Interviewer: The target is a DUF5666 domain-containing protein from Flavilitoribacter nigricans: MSMTRLLAALGLFMLTLNACSAPEKAPDHFIKGTVEGIQNGKDGYTAKIKTEDNETYFVTVSTANLSDPTQYKAVEIGSVIEVQGDEWTMGEDKQITVRQMK

The starting binder is a nanobody, numbered sequentially: QVQLVESGGGLVQAGGSLRLSCAASGYSIDDANMGWFRQAPGKEREGVAAMLAGGSFILYADSVKGRFTISRDKGKNTVYLQMDSLKPEDTATYYCAAQERRSTRSSWRHWGQGTQVTVSS

Where do they meet?

Designer: Mostly on the target's strands. The binder's CDR2 lies by target Gly41 to Tyr45, its framework by Trp88 to Gly91, and CDR3 by Ala64, Asp86 and Thr97. All structures and binding effects here come from computation, not measurement. Each trial is compared with the template, the best design so far.

Interviewer: Would you expect Arg101Tyr to loosen the binder's hold?

Designer: No, the predicted hold is about the same. This CDR3 arginine only grazes target Ala64, Asn65 and Arg99. Tyrosine rests against Ala64 without evident benefit, so the template stays.

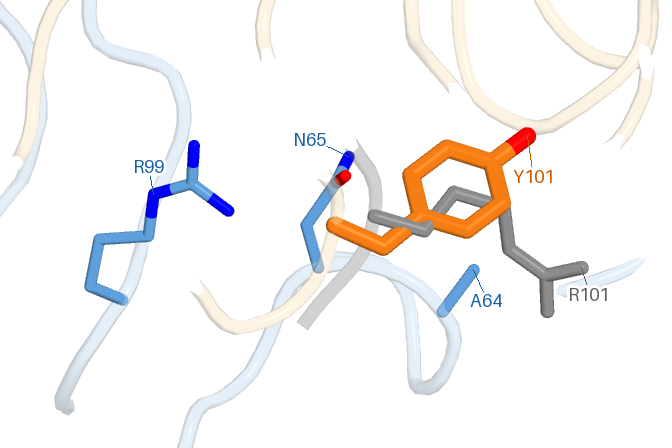
Arg101Tyr near target Ala64, Asn65 and Arg99, with the old side chain gray, the new orange and the target blue. Throughout, dashed lines are the polar contacts of just the one model drawn; the discussion ignores those that don't recur across predictions.

Interviewer: Does Asn33Tyr give the target a stronger partner?

Designer: No, a weaker one is predicted. The CDR1 asparagine hydrogen-bonds to target Asn65, whereas tyrosine leaves the binder without a reliable placement. The ring may be too bulky.

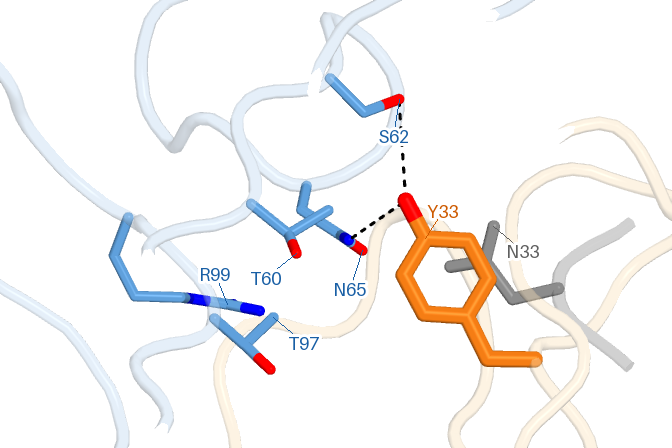
Asn33Tyr near target Thr60, Ser62 and Asn65.

Interviewer: Does Ser56Gly retain, exceed or fall short of the template's binding?

Designer: It retains it, as modelled. CDR2 gives up a hydrogen bond to target Asp43, which seems dispensable here. With no gain, serine stays.

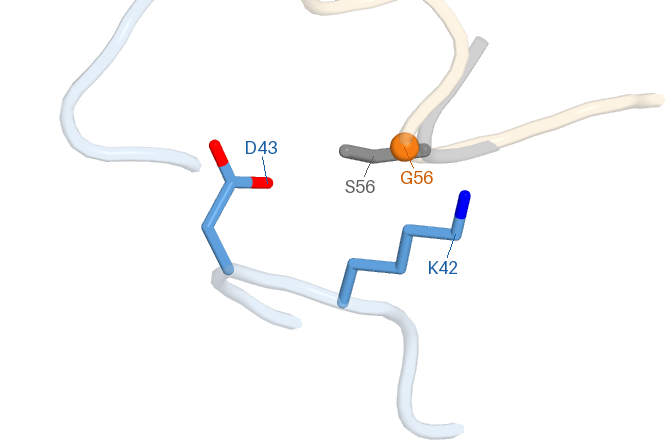
Ser56Gly beside target Lys42 and Asp43.

Interviewer: Consider Phe57Ile/Arg105Tyr. Does it raise, lower or preserve binding?

Designer: It raises predicted binding and becomes the template. In CDR2, isoleucine keeps phenylalanine's contacts with target Gly44 and Tyr45 but drops Gly41 and Thr60. In CDR3, an arginine that skimmed target Asp86 becomes a tyrosine lying against Pro23 and Glu24. Rings often suit proline, but neither mutation can be credited alone.

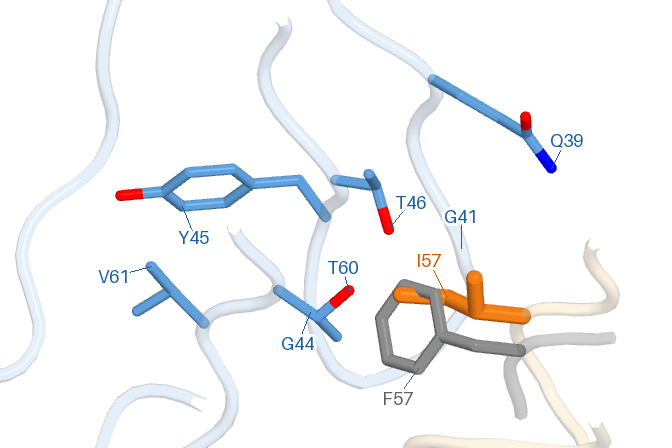
Phe57Ile near target Gly41, Gly44, Tyr45 and Thr60.

Interviewer: Should Asn33Asp loosen the hold?

Designer: No, it is expected to tighten it, and is carried forward. The similarly sized aspartate keeps the hydrogen bond to target Asn65. A charged acceptor may strengthen that bond, though the contacts alone don't explain the gain.

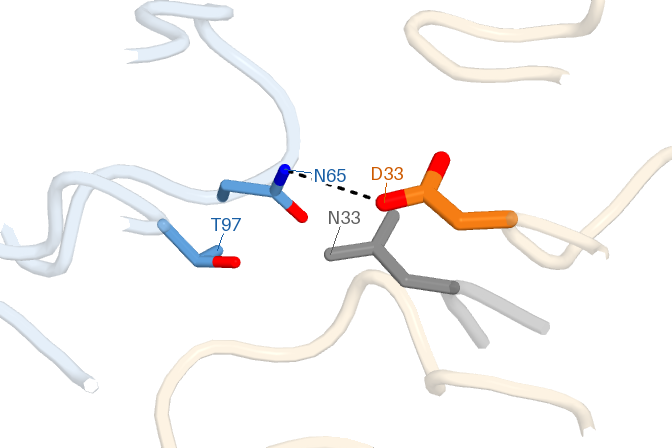
Asn33Asp near target Asn65 and Thr97.

Interviewer: Is Leu59Phe/Glu100Asp a stronger partner?

Designer: No, a far weaker one in the prediction, with no dependable pose. The template's CDR2 leucine sits against target Met90, while its CDR3 glutamate only brushes Asn65 and Arg99. Either the larger ring or the shorter acid could be responsible.

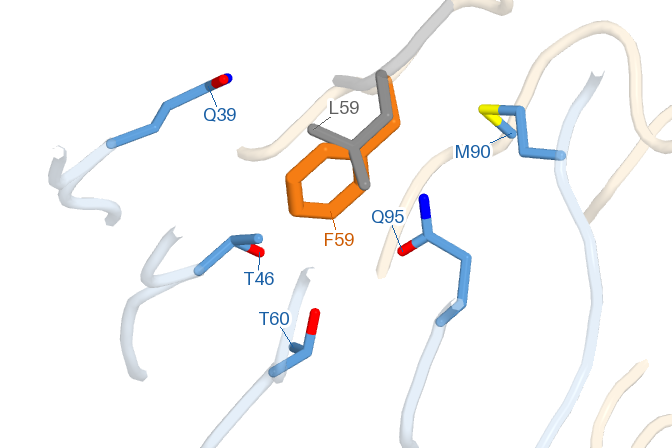
Leu59Phe laid onto the earlier pose, near target Thr46, Met90 and Gln95.

Interviewer: How does Ser106Arg compare with the template?

Designer: It exceeds it in predicted binding and takes its place. This CDR3 serine hardly reaches target Asp86 and Arg99. Arginine lies against Glu24 and Asp86, forming both a salt bridge and a backbone hydrogen bond with Glu24. A long, positive side chain plausibly suits this acidic patch.

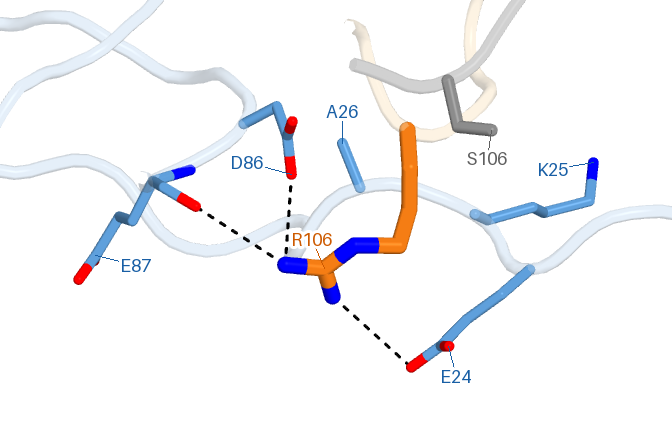
Ser106Arg near target Glu24 and Asp86.

Interviewer: Consider Ser56Gly/Arg101Leu. What happens to binding?

Designer: It drops sharply in the model. Binder Ser56 now nestles against target Gly41 and Lys42 and hydrogen-bonds to the Lys42 backbone, all of which glycine largely surrenders. Leucine keeps arginine's contact with target Ala64. The pair doesn't separate their effects.

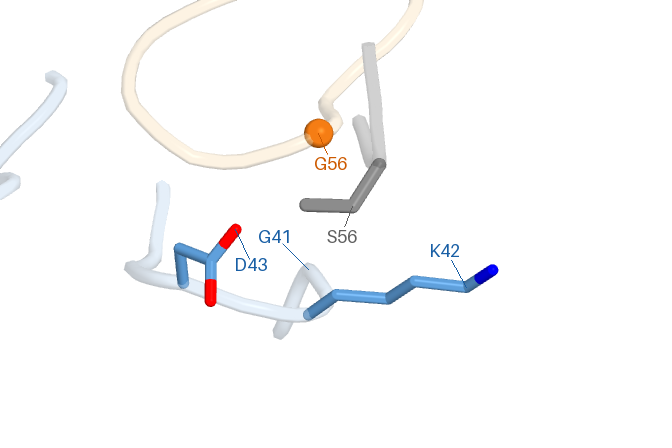
Ser56Gly beside target Gly41, Lys42 and Asp43.

Interviewer: Would Ala53Gly/Ser107Gly loosen the hold?

Designer: Yes, the predicted hold loosens. CDR2 loses alanine's contact with target Gly44. In CDR3, serine fits against target Asp86 and Thr97 and hydrogen-bonds to both, while glycine keeps only a backbone bond to Asp86. Either loss could matter, as could added flexibility.

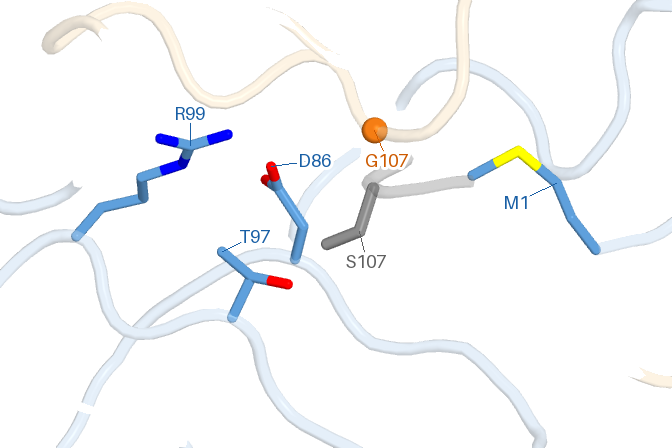
Ser107Gly near target Asp86, Thr97 and Arg99.

Interviewer: Does Asp31Thr/Arg101Leu make a stronger partner?

Designer: No, it is computed to be weaker. Neither residue at CDR1 position 31 touches the target steadily, and leucine still meets target Ala64. Binder Ser56 shifts toward target Asp43, but the mutated residues' own contacts don't explain the decline.

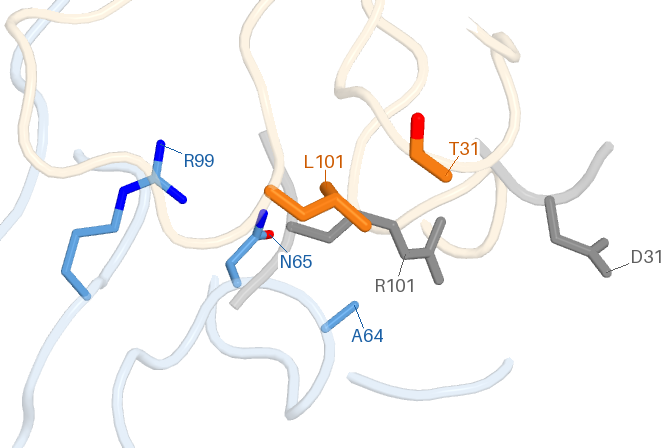
Arg101Leu and Asp31Thr, with target Ala64, Asn65 and Arg99.

Interviewer: Does Ser56Gly alone match the current template?

Designer: It falls short in the prediction. Glycine gives up the snug contact with target Gly41 and Lys42 and the bond to the Lys42 backbone, and several CDR3 contacts also disappear. The same mutation was neutral earlier, so serine's value apparently depends on its surroundings.

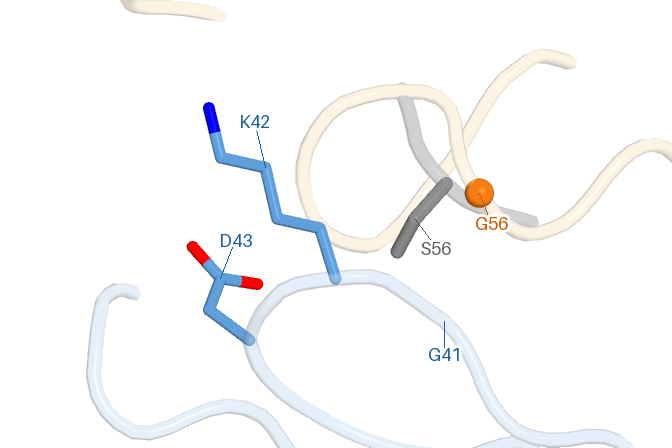
Ser56Gly near target Gly41, Lys42 and Asp43.

Interviewer: Consider Ser56Gly/Ser107Gly. Which way does binding go?

Designer: Far down, as modelled. Both hydroxyls vanish, along with their bonds to target Lys42, Asp86 and Thr97, and binder Arg106 loses its backbone bond to target Glu24. The drop exceeds that of Ser56Gly alone, suggesting that Ser107 contributes too.

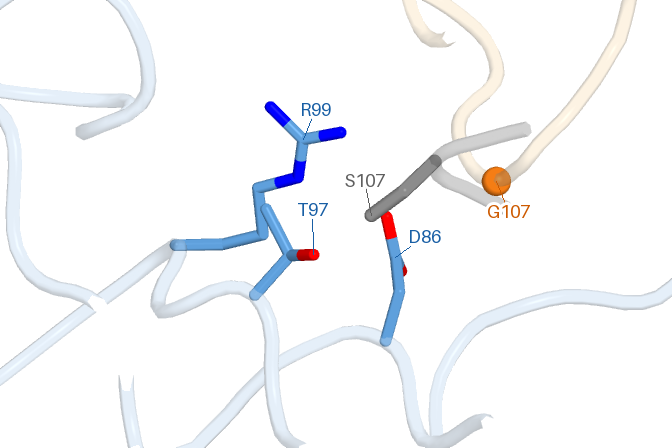
Ser107Gly beside target Asp86, Thr97 and Arg99.

Interviewer: Would you expect Ser107Gln to loosen the hold?

Designer: Yes, the computed hold is much looser. Glutamine reaches further, touching target Trp88 and hydrogen-bonding to Thr97 and Arg99. But it lacks serine's side-chain bond to Asp86, and binder Gln99 loses its grip on Thr97. The longer side chain may crowd out its neighbor.

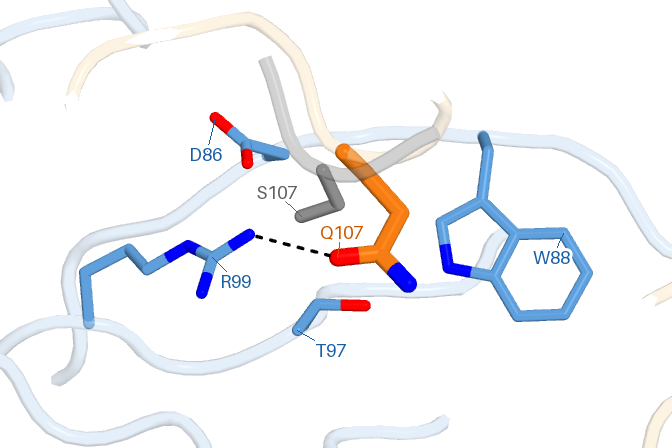
Ser107Gln among target Asp86, Trp88, Thr97 and Arg99.

Interviewer: Does Ile57Ser offer a stronger partner?

Designer: No, a weaker one is predicted. Isoleucine now covers target Gln39, Asn40, Gly41 and Tyr45. Serine trades that for a hydrogen bond to Thr46, probably too little to replace the nonpolar bulk.

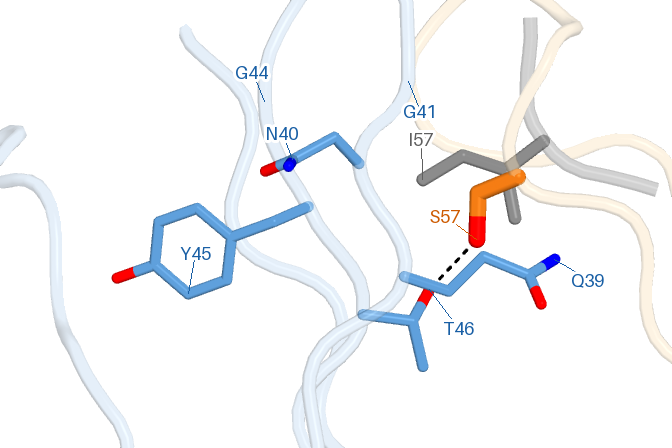
Ile57Ser near target Gln39, Tyr45 and Thr46.

Interviewer: Where does Ile57Pro stand against the template?

Designer: It falls far short in predicted binding. Proline touches the same target residues, so those contacts don't explain it. Its rigid backbone may distort CDR2, where binder Leu52 loses target Trp88 and Ser56 loses Gly41.

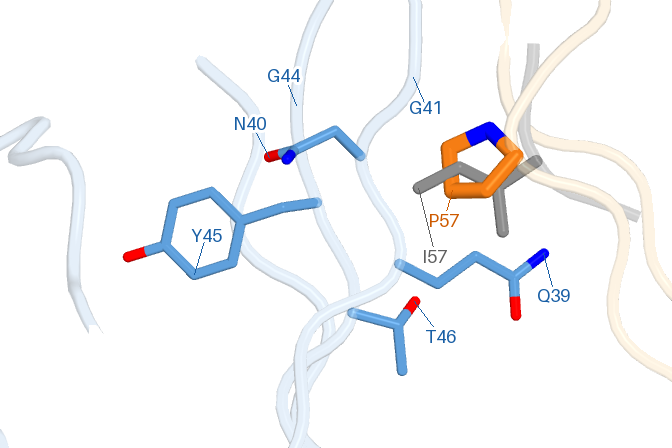
Ile57Pro near target Gln39, Asn40, Gly41 and Tyr45.

Interviewer: Consider Leu59Trp. Does it raise, lower or preserve binding?

Designer: It greatly lowers predicted binding. Leucine fits against target Met90, whereas tryptophan yields no trustworthy pose. With the earlier phenylalanine pair, this suggests little room for a ring.

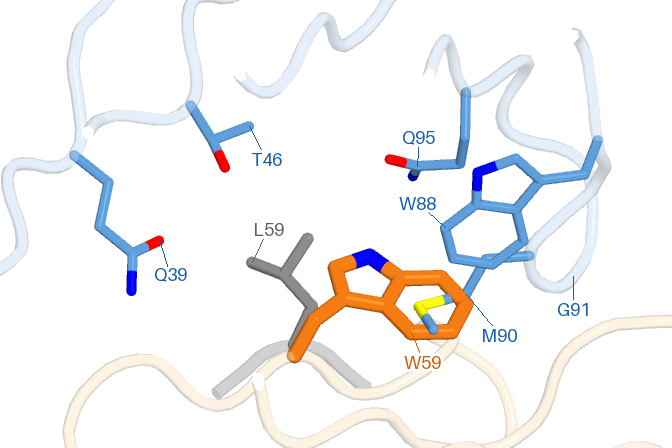
Leu59Trp laid onto the earlier pose, near target Trp88, Met90 and Gln95.

Interviewer: Would Leu52Phe loosen the hold?

Designer: No, the modelled hold is essentially unchanged. Both side chains at this CDR2 position lie against target Thr60 and Trp88, while contacts elsewhere come and go. The ring seems tolerated without helping, so leucine stays.

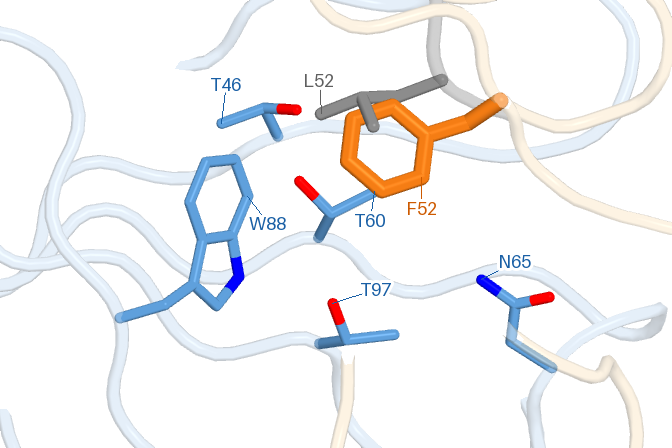
Leu52Phe near target Thr60 and Trp88.

Interviewer: Which design is best overall?

Designer: The one carrying Asn33Asp/Phe57Ile/Arg105Tyr/Ser106Arg, predicted to bind far better than the start, with a confidently modelled interface: QVQLVESGGGLVQAGGSLRLSCAASGYSIDDADMGWFRQAPGKEREGVAAMLAGGSIILYADSVKGRFTISRDKGKNTVYLQMDSLKPEDTATYYCAAQERRSTYRSWRHWGQGTQVTVSS

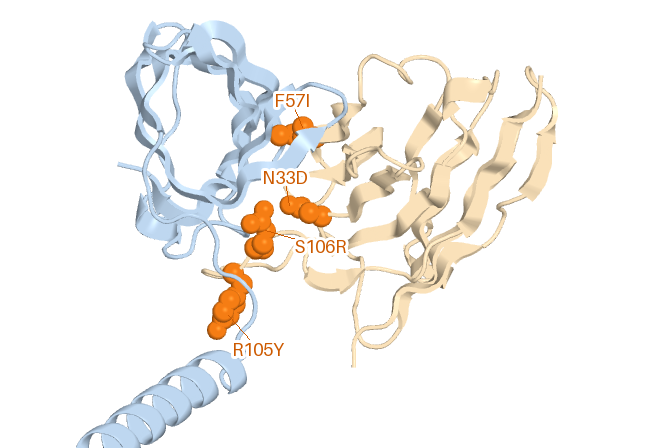
The final complex, with the target pale blue, the binder pale orange and the mutated side chains as orange spheres.

Interviewer: What does this target want from a binder?

Designer: The predictions favor nonpolar cover for target Trp88 and Met90, supplied by binder Phe37, Leu52, Leu59, Ala61 and Trp108, beside backbone bonds from Gly47. They favor aspartate at binder position 33 facing target Asn65, and arginine at 106 facing Glu24 and Asp86. Isoleucine at 57 and tyrosine at 105 are favored as a pair, covering the target's Gln39 to Tyr45 stretch and Pro23. Small hydroxyl side chains suit 56, by target Lys42, and 107, by Asp86 and Thr97.

The predictions disfavor large rings at binder positions 33 and 59, serine or proline at 57, glutamine at 107, and trading those two serines for glycine once the surrounding contacts have formed.